Q: The target is a bacterial protein-tyrosine-phosphatase.

Target sequence: MIRVLFVCLGNICRSPTAEGMLRRRIREAGLADRVEIDSCGVGPWHVGEPPDARARKAAARRGLDIGDLRGRQLVAADFSRFDYLLAMDHDNLATLEKQRPADCRAHVGLFLAYAGLADTPVPDPYFGGERGFEEMMDLLESACEGLVASLEQRLEASS

Starting minibinder: SNMSPEEKQREMLRRIREQGILEPDLFQKLKTYDEVDWDAVLSYLRYMGKNDQARRVQALMRLLQ

The predicted pose of the binder on its target:
């Protein structure tokens, strides 16, 4: 079982959408029994809340239903439970690295590396209009494609 | 009287800067957006307990619309 955690600031726009997208792609690839996926936020502000309505609308336009997801905050146990902790931006990454235990074995890095975009953040869409949410969707889709391919290679090499 | 959406956003940001309505970090972040959702800005300010800032932004929104 490979465990993947997406991390953004509030867990209402970027990370829950990435969770839903990766879960759909993992199911389509026949890997649902081998990959677990979750998301969380660095901040506490939206614990228990559904994803932002604008993110849910953008996801729905692409056939993705994320409305049953609820925000939660990053906890210390996440560093031992998950094999991947994937940050949406450099601020999220810095927080992960600061909180990372010395014995952490997880891969901690930027999600868009899986889109072939080194050192590149998913911009926070929160203060922007609908175009910003569609741009978020495009970036997340590209990175999810690369991540699925990487996970397939890892799982194949383990067999 | 008939400013474009782009002209309205530029005027909003200009007045916010001149009057010092928002914290510098938030102001600089808003400048990076092609299109600012001012209702989202109001929601954020109220959620963070910055009600005076929210009231001043809302007043500008009404003035320019």
């Amino acid at each position: 079982m490979i465990r993947v955690l997406f991390v953004c600031l509030g867990n209402i726009c970027r990370s829950p959408t990435a969770e839903g997208m990766l879960r759909r792609r993992i199911r389509e690839a026949g890997l649902a029994d081998r990959v677990e996926i979750d998301s969380c936020g660095v901040g506490p502000w939206h614990v228990g809340e559904p994803p932002d309505a604008r993110a849910r609308k953008a996801a729905a336009r692409r056939g993705l239903d994320i409305g049953d997801l609820r925000g939660r905050q990053l906890v210390a146990a996440d560093f031992s439970r998950f094999d991947y902790l994937l940050a949406m931006d450099h601020d999220n990454l810095a927080t992960l690295e600061k909180q990372r235990p010395a014995d952490c074995r997880a891969h901690v890095g930027l999600f868009l590396a899986y889109a072939g975009l080194a050192d590149t953040p998913v911009p926070d869409p929160y203060f922007g209009g609908e175009r910003g949410f569609e741009e978020m969707m495009d970036l997340l889709e590209s990175a999810c494609e690369g991540l699925v391919a990487s996970l397939e290679q890892r799982l194949e090499a383990s067999s | 009287s008939n400013m474009s959406p782009e002209e309205k956003q530029r005027e909003m940001l200009r007045r916010i800067r001149e009057q010092g309505i928002l914290e510098p970090d938030l102001f600089q972040k808003l400048k990076t957006y092609d299109e600012v959702d001012w209702d989202a800005v109001l929601s954020y300010l109220r959620y963070m307990g910055k009600n005076d800032q929210a009231r001043r932004v809302q007043a500008l929104m009404r003035l320019l619309q």

All structures here, and all judgments of whether a change helps, harms or preserves binding, are computed rather than measured.

Does leucine in place of the binder's Asp37 give the target a stronger predicted partner?

A: No, a much weaker one. In a binder loop, Asp37 forms a salt bridge with the target's Arg54 and a backbone-to-backbone hydrogen bond with its Phe127. Leucine cannot pair with arginine, which may be why the mutant finds no reliable placement. The starting design remains the parent sequence.

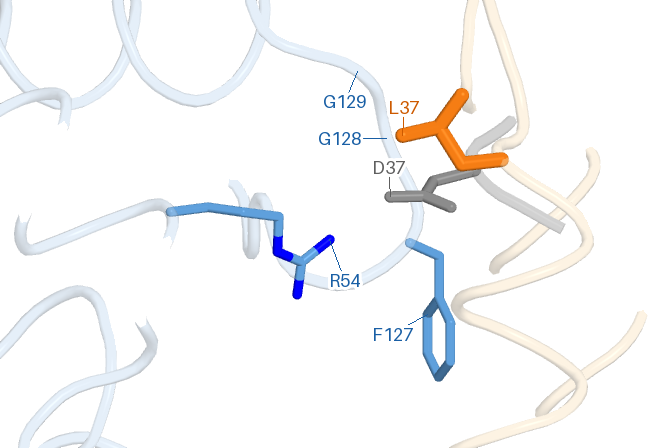
Leucine in place of Asp37 near the target's Arg54 and Phe127, with the old side chain gray, the new one orange and target residues blue. These views use one predicted model apiece and draw its polar contacts as dashes; the text counts only contacts that most of the models share.

Q: Is predicted binding enhanced by phenylalanine in place of Tyr33 together with glutamine in place of Glu35?

A: No, it is greatly diminished, and the binding position becomes uncertain. In the same binder loop, Tyr33 hydrogen-bonds to the backbone of the target's Asp124 and lies against Asp124, Pro125, Phe127 and Gly128, while Glu35 makes a backbone hydrogen bond with the target's Gly129. The pair removes a hydroxyl and a charge, and either loss could matter.

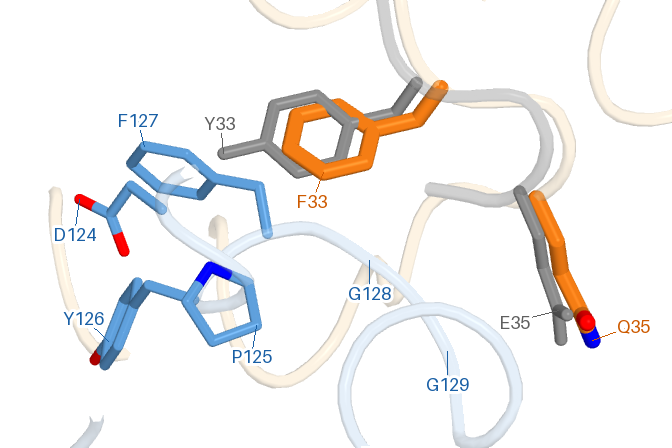
Phenylalanine in place of Tyr33 and glutamine in place of Glu35, beside target residues Asp124 to Gly129.

Q: Tell me what arginine in place of Lys29 does to predicted affinity.

A: It lowers it. Lys29, in the binder's second helix, rests on the target's Phe127 and forms a salt bridge with its Asp124. Arginine keeps the packing but loses the bridge in this model, so a positive charge alone seems insufficient.

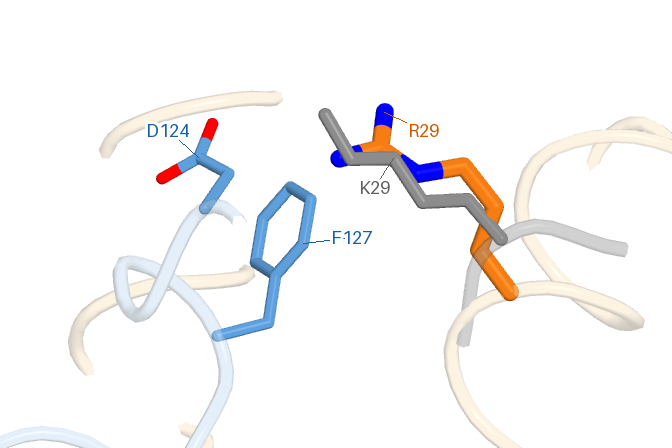
Arginine in place of Lys29, with the target's Asp124 and Phe127.

Q: With asparagine in place of Glu35 and leucine in place of Asp37, is the binder expected to be a stronger partner?

A: No, a far weaker one, with no dependable docking. The parent sequence uses these positions to hold the target's Gly129, Phe127 and Arg54. Leucine at 37 is already very costly alone, so this says little about asparagine, except that it provides no rescue.

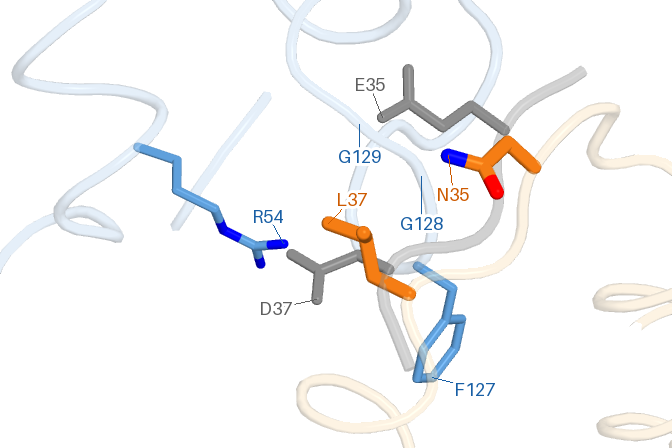
Asparagine in place of Glu35 and leucine in place of Asp37, near the target's Arg54, Phe127 and Gly129.

Q: Does isoleucine in place of Tyr33 enhance modelled binding?

A: No, it diminishes it sharply, and no convincing complex emerges. Isoleucine has neither the flat ring that covers the target's loop nor a hydroxyl for the backbone of Asp124. This change comes alone, so the tyrosine itself appears important.

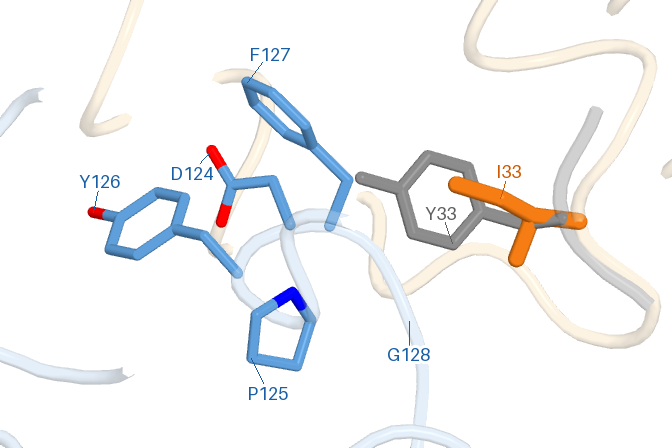
Isoleucine in place of Tyr33, alongside target residues Asp124 to Gly128.

Q: What happens to computed affinity with arginine in place of Lys29 plus aspartate in place of Glu35?

A: It falls. Here Arg29 does bridge to the target's Asp124 while resting on Phe127. Asp35 keeps the backbone link to the target's Gly129 and trades packing for a further hydrogen bond there. Both arginine mutants lose ground, with or without the bridge, which suggests that the slimmer lysine fits better. The effect of aspartate cannot be separated out.

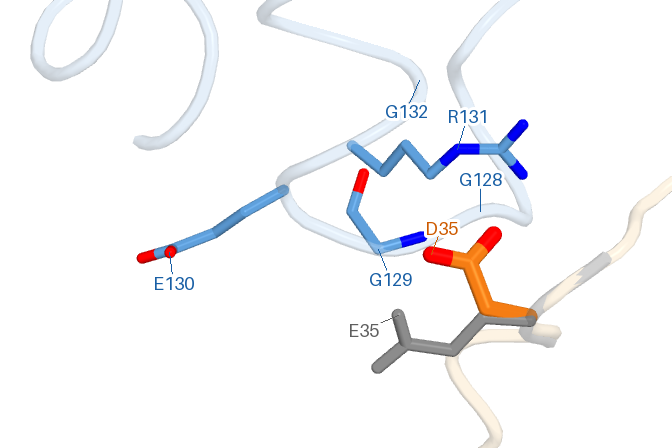
Aspartate in place of Glu35, with target residues Gly128 to Gly132.

Q: Would lysine in place of Glu35 and valine in place of Ala40 make a stronger predicted partner?

A: No, a much weaker one. Val40, in the binder's third helix, presses on the target's Tyr126 and Phe127, which alanine only grazes. The binder's Lys29 also gains packing on Asp124, and its Tyr33 a hydrogen bond to the Phe127 backbone. But Lys35 gives up the hold on Gly129, and the binder's Asp37 loses its salt bridge with Arg54. Those losses probably outweigh the gains, though either change could be responsible.

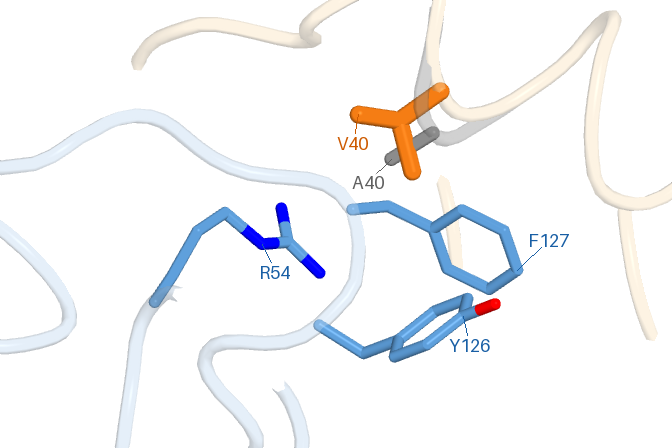
Valine in place of Ala40, with the target's Arg54, Tyr126 and Phe127.

Q: Is computed binding enhanced by histidine in place of Tyr44?

A: Yes, it is enhanced. Both rings, projecting from the binder's third helix, lie against the target's Phe127, so the contacts do not explain the gain. Perhaps the smaller ring fits more easily while still offering an aromatic face. This mutant becomes the parent sequence.

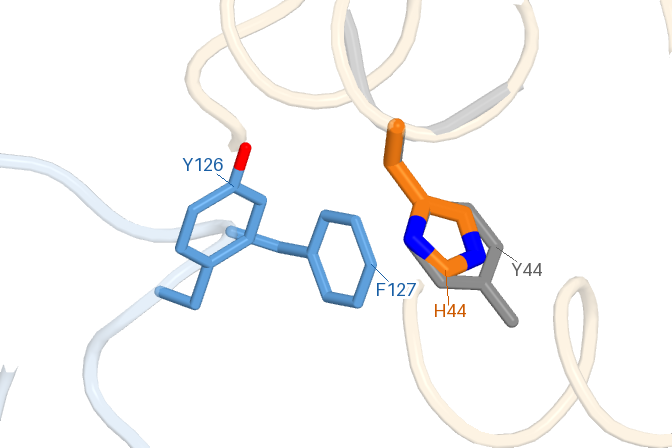
Histidine in place of Tyr44, next to the target's Tyr126 and Phe127.

Q: Tell me how phenylalanine in place of Leu30, with valine in place of Glu35, affects predicted affinity.

A: It lowers it greatly, leaving the binder without a trustworthy position. Leu30, in the second helix, touches the target's Phe127, and a ring might crowd that spot. Valine branches close to the main chain and might disturb the backbone bond from position 35 to the target's Gly129. Neither explanation is isolated.

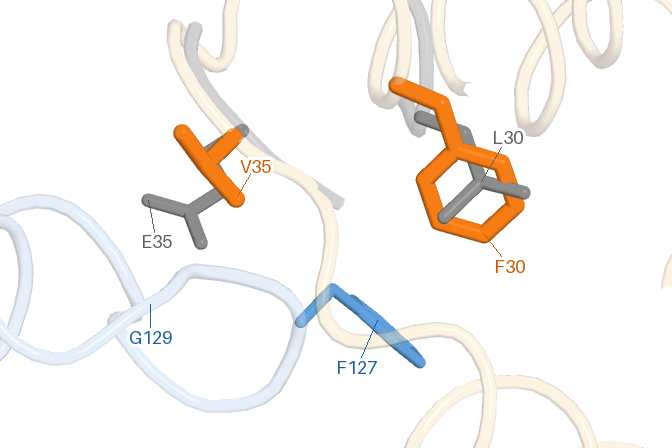
Phenylalanine in place of Leu30 and valine in place of Glu35, with the target's Phe127 and Gly129.

Q: Does glutamine in place of Asp37 give the target a stronger partner in the predictions?

A: No, a far weaker one. Gln37 retains the backbone bond with the target's Phe127 and leans on Gly128 and Gly129, but the Arg54 salt bridge disappears, as does the bond from the binder's Glu35 to Gly129. Since leucine also fares badly, the short, negatively charged side chain is probably what counts.

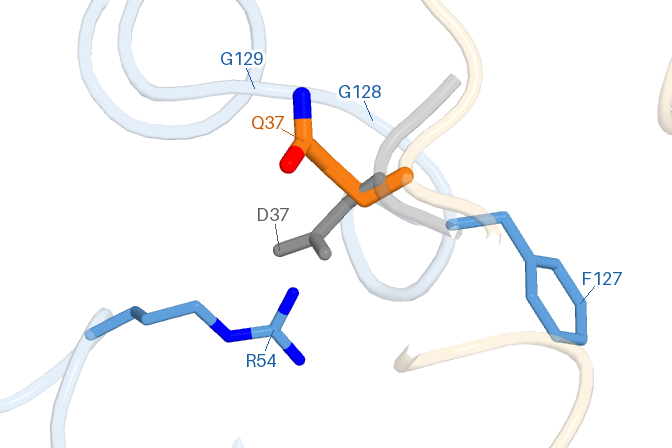
Glutamine in place of Asp37, near the target's Arg54 and Phe127 to Gly129.

Q: Is binding expected to be enhanced by serine in place of Tyr33 and threonine in place of Val36?

A: No, it is strongly diminished, and the model cannot settle on an arrangement. Serine has a hydroxyl but is probably too short to reach the target's Asp124 backbone or cover Phe127 and Gly128. The binder's Val36 only brushes Phe127, making position 33 the likelier cause, though the pair cannot establish that.

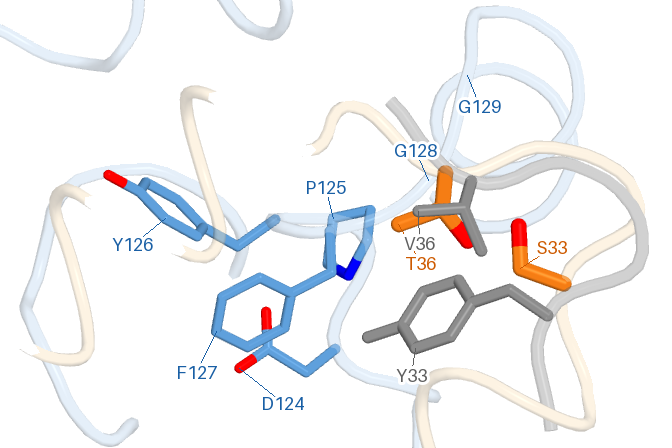
Serine in place of Tyr33 and threonine in place of Val36, beside target residues Asp124 to Gly129.

Q: What does leucine in place of Val41 do to modelled affinity?

A: It lowers it. Either residue, in the binder's third helix, contacts the target's Phe127, and the mutant even adds packing between the binder's Met48 and the target's Trp45. The contacts offer no clear reason, but the longer leucine may fit less comfortably against the ring.

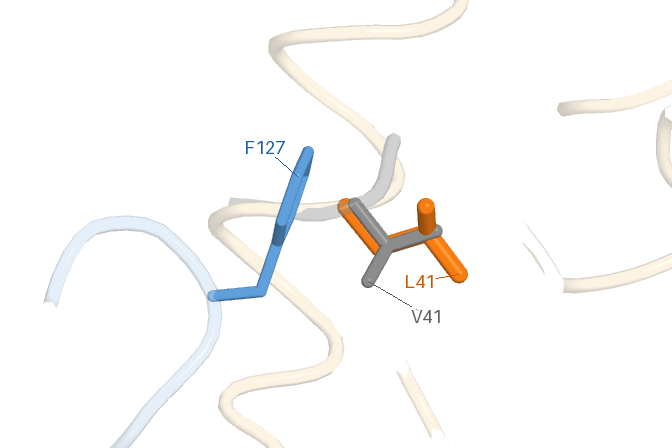
Leucine in place of Val41, with the target's Phe127.

Q: Do tryptophan in place of Leu30 and isoleucine in place of His44 yield a stronger predicted partner?

A: No, a much weaker one, whose placement is unreliable. Both original residues flank the target's Phe127. Tryptophan adds considerable bulk on one side and isoleucine removes a ring on another, so either could spoil the fit.

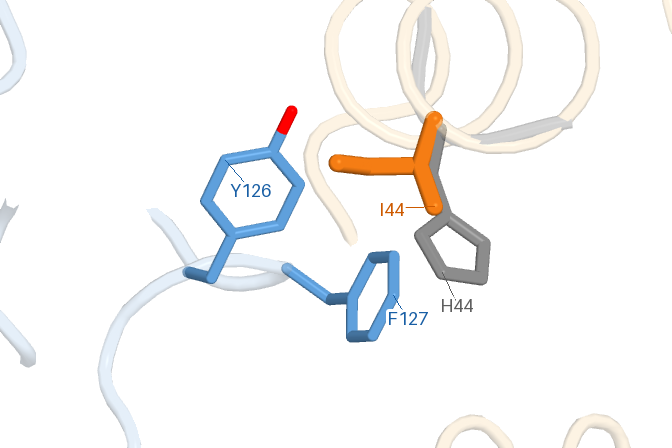
Isoleucine in place of His44 near the target's Tyr126 and Phe127, with the mutant laid onto the parent sequence's pose.

Q: Is predicted binding enhanced with phenylalanine in place of Lys29?

A: No, it is severely diminished, with no well-defined complex. Lysine lays its hydrocarbon chain against the target's Phe127 and offers its charged tip to Asp124. Phenylalanine could supply packing but no salt bridge. Together with the milder loss for arginine, this suggests that both charge and shape matter.

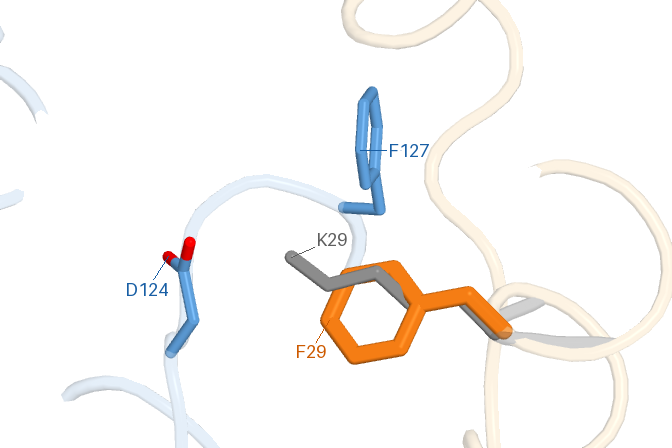
Phenylalanine in place of Lys29, with the target's Asp124 and Phe127.

Q: Tell me what arginine in place of Tyr33 does to computed affinity.

A: It lowers it steeply, and the docking is again doubtful. Arginine might seem suited to the target's acidic Asp124, but tyrosine bonds to that residue's backbone while packing on Phe127 and Gly128. A flexible, charged chain is probably a poor substitute for a rigid ring tipped with a hydroxyl.

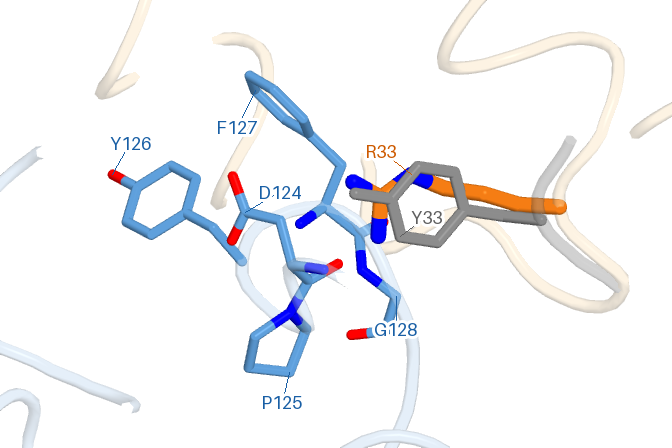
Arginine in place of Tyr33 beside target residues Asp124 to Gly128, with the mutant laid onto the parent sequence's pose.

Q: Would aspartate in place of Ser43 and isoleucine in place of Tyr47 give the target a stronger predicted partner?

A: Yes, a stronger one. Both sit in the binder's third helix. Tyr47 hydrogen-bonds to the backbone of the target's Trp45 and packs on Trp45 and His46. Ile47 keeps only the Trp45 packing, and the binder's Met48 joins it there. Position 43 just skims the target's Tyr126 before and after. A snugger hydrophobic fit on Trp45 may help, but neither change can be credited alone. Both are carried forward.

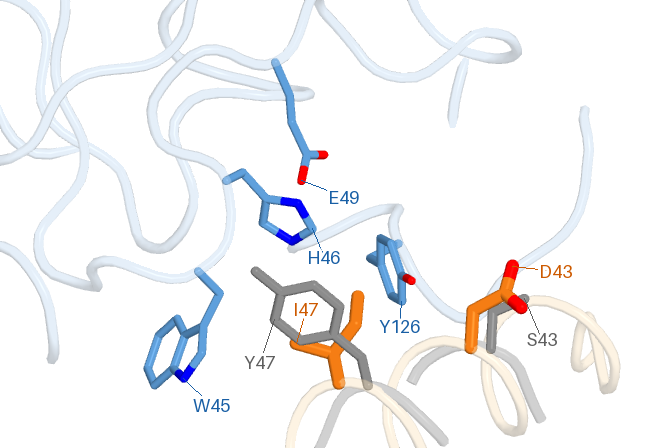
Aspartate in place of Ser43 and isoleucine in place of Tyr47, with the target's Trp45, His46, Glu49 and Tyr126.

Q: Which design is best overall?

A: That mutant, which carries Asp43, His44 and Ile47. It is predicted to bind far better than the starting design, with a confidently modelled interface.

Final sequence: SNMSPEEKQREMLRRIREQGILEPDLFQKLKTYDEVDWDAVLDHLRIMGKNDQARRVQALMRLLQ

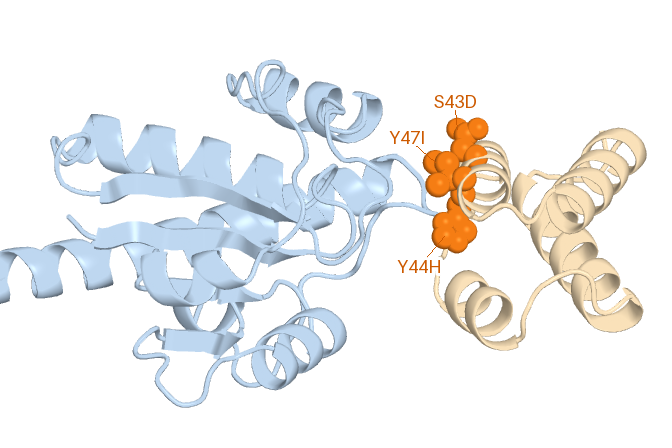
The whole final complex, with the target pale blue, the binder pale orange and side chains that differ from the start as orange spheres.

Q: What does this target want from a binder?

A: The predictions favor a close fit around the target's Phe127, supplied by the binder's Leu26, Lys29, Leu30, Tyr33, Val41 and His44. Histidine is preferred to tyrosine at 44, and valine to leucine at 41. In the final model, the binder's Ala40 and His44 also meet the target's Tyr126, while hydrophobic Ile47 and Met48 cover its Trp45. Asp43 accompanies the gain, with no clear role of its own.

They also favor specific polar anchors: lysine at 29 for the target's Asp124, tyrosine at 33 for that residue's backbone, and aspartate at 37 for Arg54. The backbones of the binder's Glu35 and Asp37 pair with the target's Gly129 and Phe127, and the final model includes a salt bridge from the binder's Asp34 to the target's Arg131.

The predictions argue against removing the charge at 37, replacing Tyr33 or Lys29, or enlarging Val41. Large rings at 30 and replacements for Glu35 also look risky, although they appear only alongside other changes.